# Editing a nanobody against a Neisseria adhesin-like protein

The target is a surface-adhesin protein E-like domain-containing protein from Neisseria animalis, and the binder is a nanobody, numbered sequentially along its chain. All structures and binding outcomes here are computer predictions, not measurements.

Target sequence: MLSGKPAAPRGDWIQATDGTYVKKSSVYLLKNGRRTAQLMKVYGHSKMYDNNGATYRYAVFETEFDCLSWNRQRKLDATALSAPEYTAENIVGKLPFSKEWDSYREGSIGDYQWRAVCRL

Starting nanobody: QVQLQESGGGLVQAGGSLRLSCAASGSTDNIDIMGWYRQAPGKEREFVAGISSKGYTGYADSVKGRFTISRDNAKNTVYLQMNSLKPEDTAVYYCAVDKLVRYPSGTYVPGDSDYWGQGTQVTVSS

The starting design uses both framework and loops. Framework residues Tyr37 and Trp116 rest against target His45, Phe47 lies on target Met48 and Thr55, and Glu44 forms a salt bridge with target Arg57. CDR1 and CDR2 touch the target at Met48 and Asn51, respectively. CDR3 runs along the target loop from Pro96 to Asp102, and its Asp98 and Asp114 both pair with target Lys47.

## Aspartate 98 to glutamate

This CDR3 mutant is predicted to bind more tightly than the starting design. Both acids form a salt bridge with target Lys47, so the contacts alone do not explain the gain. Glutamate is one methylene longer and may reach the lysine more comfortably. The edit is carried forward.

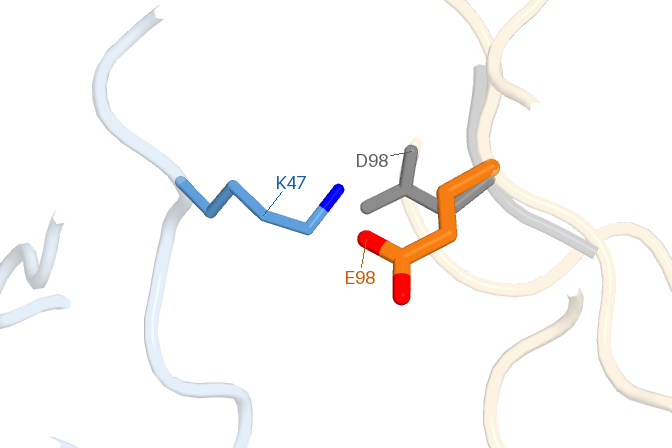
Aspartate 98 to glutamate beside target Lys47, with the old side chain gray, the new one orange and target residues blue. Each close-up shows one of several predicted models, with close polar atoms joined by dashes; a bond that most other predictions lack is treated as absent in the text.

## Glycine 58 to threonine

Predicted binding is far weaker than for the best design so far. In CDR2, Gly58 only grazes target Met48 and Gly53. Threonine presses against both, but the nanobody shifts and its Tyr56 loses contact with target Asn51. There is probably too little room for a branched side chain, and glycine stays.

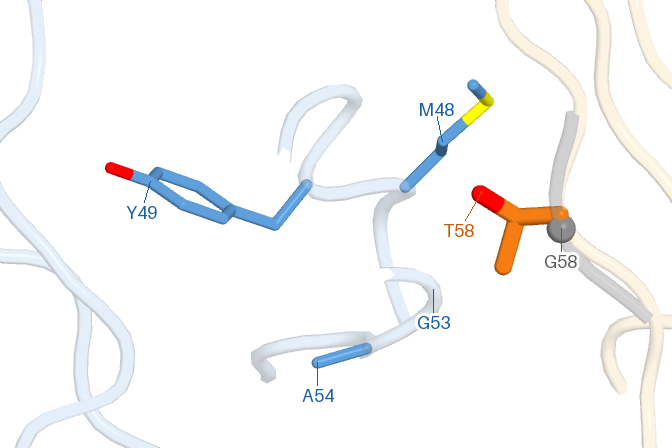
Glycine 58 to threonine, with target Met48, Tyr49, Gly53 and Ala54.

## Glutamate 98 to glutamine and proline 110 to arginine

This CDR3 pair is predicted to bind much more weakly, and no reliable bound arrangement emerges. Neutral glutamine cannot reproduce the salt bridge to target Lys47, while arginine puts a long, charged chain where proline lay against target Pro96. Either could be responsible, and neither is kept.

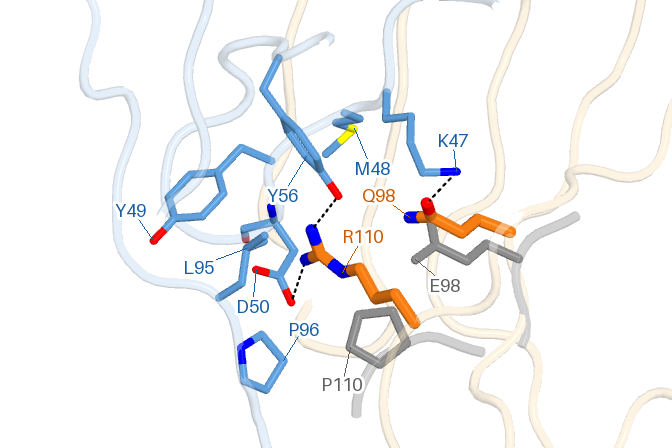
Glutamate 98 to glutamine and proline 110 to arginine, with target residues including Lys47, Leu95 and Pro96.

## Aspartate 112 to serine

Predicted binding is essentially unchanged. Neither side chain makes a lasting contact with the target from this CDR3 position, which probably explains why the charge matters so little. Aspartate remains.

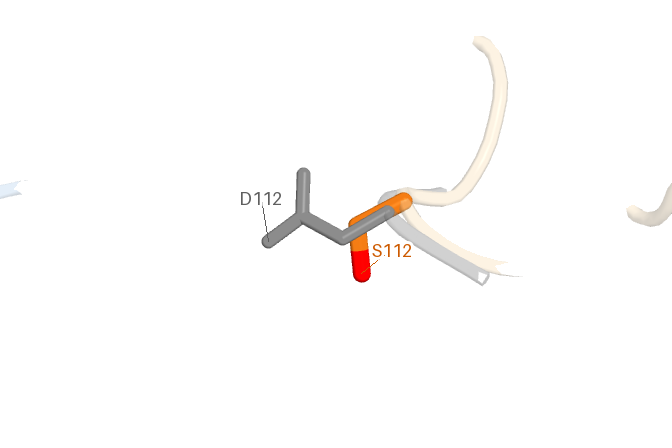
Aspartate 112 to serine, with no target residue close enough to be drawn.

## Glutamate 98 to aspartate and proline 110 to phenylalanine

The mutant is predicted to bind far more weakly. Asp98 still pairs with target Lys47, and Phe110 still touches target Pro96. Despite some new packing elsewhere, binder Tyr103 loses its hydrogen bond to target Asp102, and the backbone of binder Ser105 loses its bond to target Glu100. Returning to aspartate undoes an earlier gain, and the bulky ring may also disturb CDR3. Both edits are dropped.

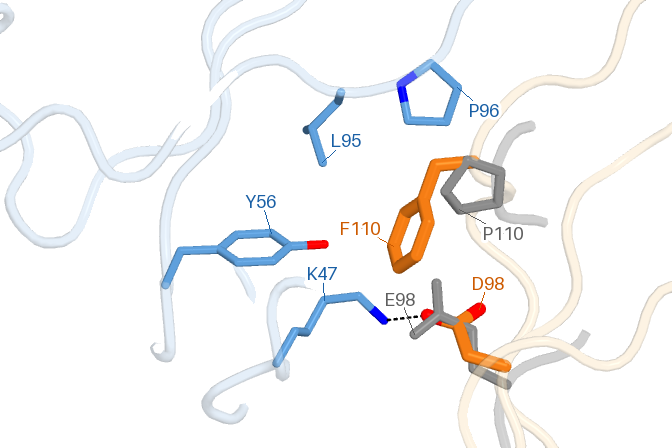
Glutamate 98 to aspartate and proline 110 to phenylalanine, with target Lys47, Tyr56, Leu95 and Pro96.

## Tyrosine 56 to alanine and proline 110 to leucine

Together, these edits are predicted to tighten binding. In CDR2, the tyrosine lay against target Asp50 and Asn51, whereas alanine meets Asn51 and Asn52. Binder Asp32 and Ser52 now touch target Asp50, with the serine hydrogen bonding to its backbone. In CDR3, leucine keeps the contact with target Pro96 and adds Leu95.

Removing the ring may let CDR2 settle closer, and leucine suits a nonpolar patch, but their contributions cannot be separated. Both join Glu98 in the best design so far.

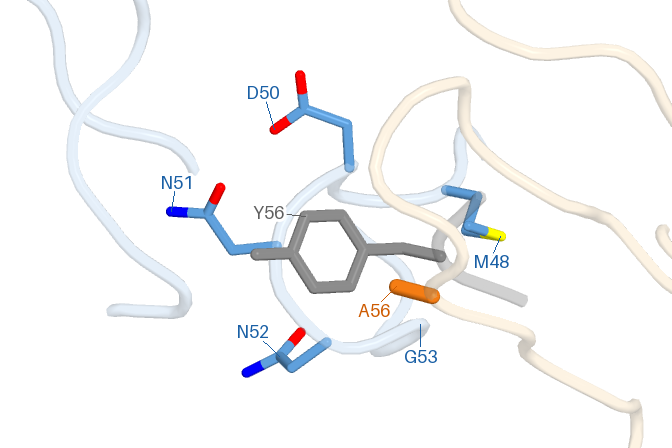
Tyrosine 56 to alanine, with target Met48, Asp50, Asn51, Asn52 and Gly53.

## Valine 109 to proline

A large loss of binding strength is predicted. Valine in CDR3 spans target Pro96, Phe97 and Ser98, while proline reaches only Pro96. Binder Asp32 and Ile33 also lose touch with target Asp50, and a new salt bridge from binder Asp112 to target Lys41 does not compensate. Proline's constrained backbone may reshape the loop. Valine is retained.

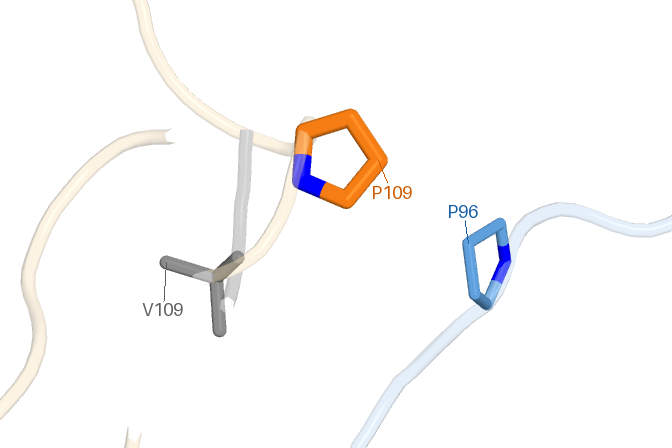
Valine 109 to proline near target Pro96, with the old binder laid onto the new pose.

## Alanine 56 to glycine and tyrosine 103 to histidine

This mutant is predicted to bind much more weakly. Glycine gives up the contacts with target Asn51 and Asn52 and merely brushes Met48. Histidine in CDR3 hydrogen bonds to target Ser98 and Asp102 but lacks tyrosine's packing against Glu100. Binder Asp32 and Ser52 also stop packing against target Asp50. New hydrogen bonds apparently cannot offset the lost fit, although neither edit can be blamed alone. Both are discarded.

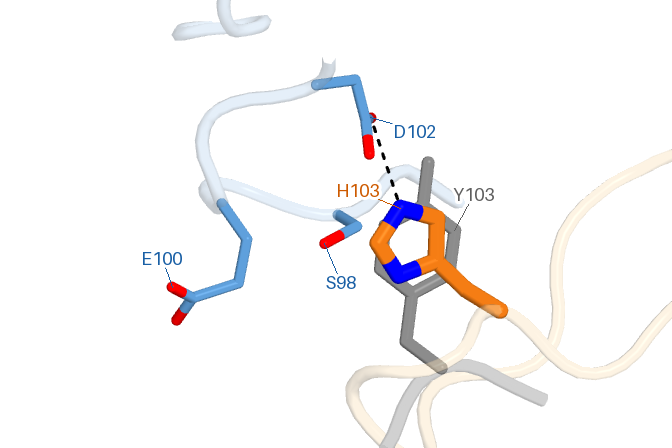
Tyrosine 103 to histidine, with target Ser98, Glu100 and Asp102.

## Valine 109 to methionine

Methionine weakens predicted binding. It touches target Phe97 but loses Pro96 and Ser98, and binder Tyr103 no longer hydrogen bonds to target Asp102. Taken with the proline result, this suggests that valine's compact, branched shape matters beyond simply being nonpolar. Valine stays.

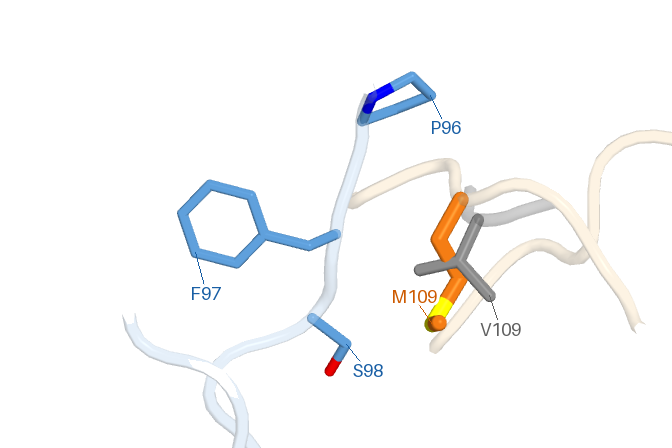
Valine 109 to methionine, with target Pro96, Phe97 and Ser98.

## Tyrosine 108 to proline

The mutant is predicted to bind about as tightly as the best design so far. Tyrosine in CDR3 skims target Pro96, and proline lightly brushes Pro96 and Phe97. Binder Ser105 loses its backbone hydrogen bond to target Glu100 at no evident cost. This position seems peripheral, and the edit is not adopted.

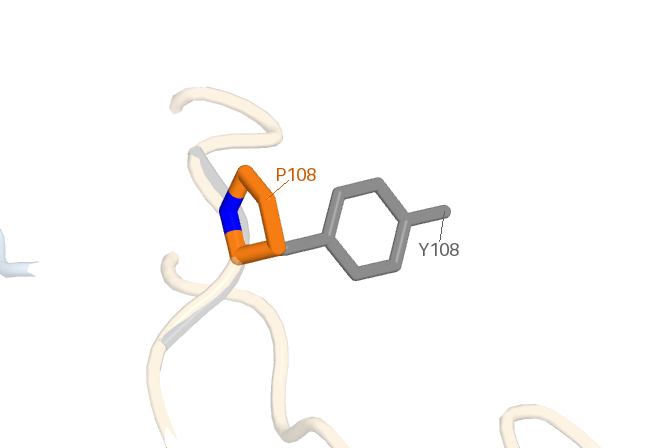
Tyrosine 108 to proline, with no target residue near enough to be drawn.

## Leucine 110 to glutamate

Weaker binding is predicted. Glutamate trades leucine's packing on target Leu95 and Pro96 for a hydrogen bond to the target's Tyr56. That bond probably cannot repay the lost nonpolar contact, so leucine is kept.

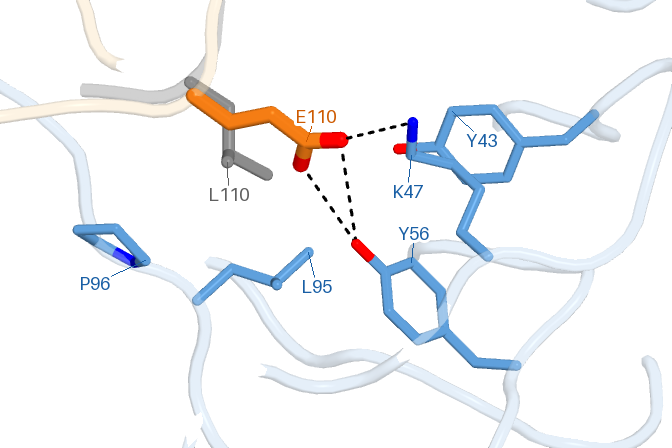
Leucine 110 to glutamate, with target Tyr43, Lys47, Tyr56, Leu95 and Pro96.

## Glycine 58 to proline and valine 109 to isoleucine

Predicted binding falls sharply, leaving no dependable model of the complex. Proline adds bulk and rigidity beside target Met48 and Gly53, while isoleucine enlarges the side chain facing target Pro96, Phe97 and Ser98. Both positions have already proved sensitive, so the cause is uncertain. Neither edit is kept.

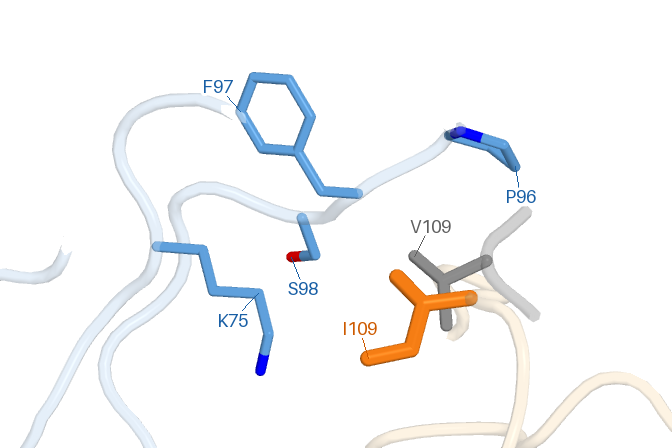
Valine 109 to isoleucine, with target Lys75, Pro96, Phe97 and Ser98.

## Aspartate 32 to asparagine

This CDR1 mutant is predicted to bind more tightly. Binder Asp32 sat against target Asp50, bringing like charges together. Asparagine, similar in size but neutral, keeps the packing and forms a hydrogen bond with Asp50. Replacing repulsion with attraction is the likely benefit, and the edit is carried forward.

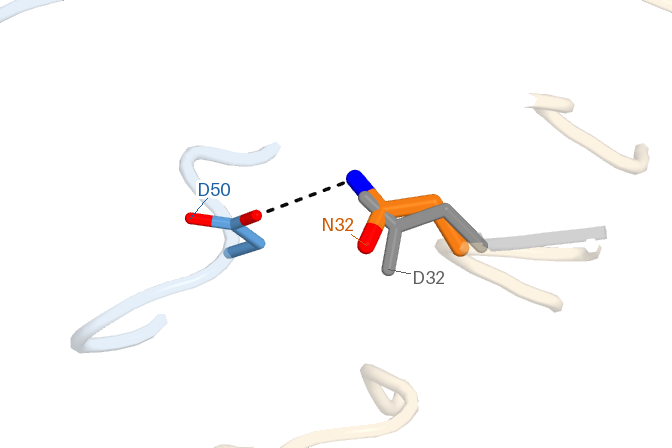
Aspartate 32 to asparagine, beside target Asp50.

## Threonine 107 to serine

The predicted affinity hardly moves. Both CDR3 side chains rest against target Ser98, so threonine's extra methyl group seems to contribute little. The best design so far keeps threonine.

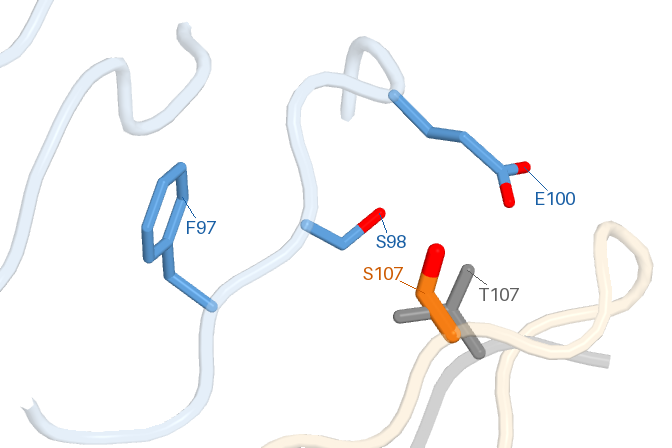
Threonine 107 to serine, with target Phe97, Ser98 and Glu100.

## Asparagine 32 to glutamine

Glutamine is predicted to bind more weakly. Like asparagine, it packs against target Asp50 and hydrogen bonds to it, so the contacts do not explain the difference. The longer chain may fit less easily or lose more freedom on binding. Asparagine stays.

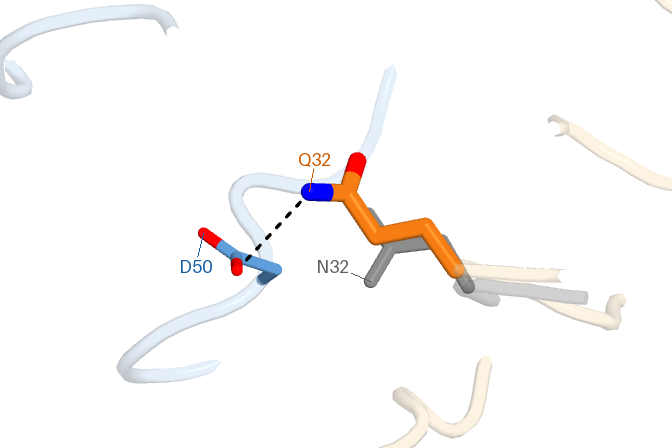
Asparagine 32 to glutamine, beside target Asp50.

## What this target wants from a binder

The best design overall carries Asn32, Ala56, Glu98 and Leu110. It has a confidently modelled interface and is predicted to bind far more tightly than the starting nanobody.

Final nanobody: QVQLQESGGGLVQAGGSLRLSCAASGSTDNINIMGWYRQAPGKEREFVAGISSKGATGYADSVKGRFTISRDNAKNTVYLQMNSLKPEDTAVYYCAVEKLVRYPSGTYVLGDSDYWGQGTQVTVSS

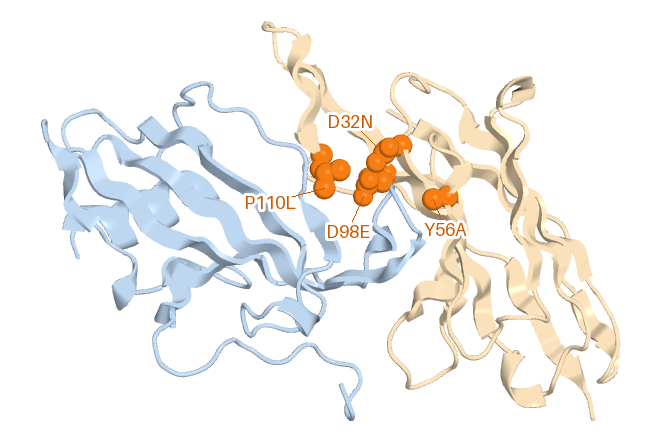
The final complex, with the target pale blue, the binder pale orange and side chains that differ from the start as orange spheres.

The predictions favor a glutamate at binder position 98, which joins Asp114 in pairing with target Lys47. Target Asp50 is best met by a short, neutral amide at 32, alongside binder Ser52 and a salt bridge from Lys54. Nearby, they favor glycine at 58 and alanine at 56, the latter gained only together with Leu110.

Along the target loop from Leu95 to Asp102, the favored binder residues are leucine at 110 and valine at 109 for packing, with Tyr103 and Ser105 supplying hydrogen bonds. Framework residues Tyr37, Glu44, Phe47 and Trp116 also carry the interface, though none was varied. Positions 107, 108 and 112 tolerate the edits tried without gain.

The predictions argue against an acid at 32 or 110, a longer amide at 32, added bulk at 58, and proline or methionine at 109.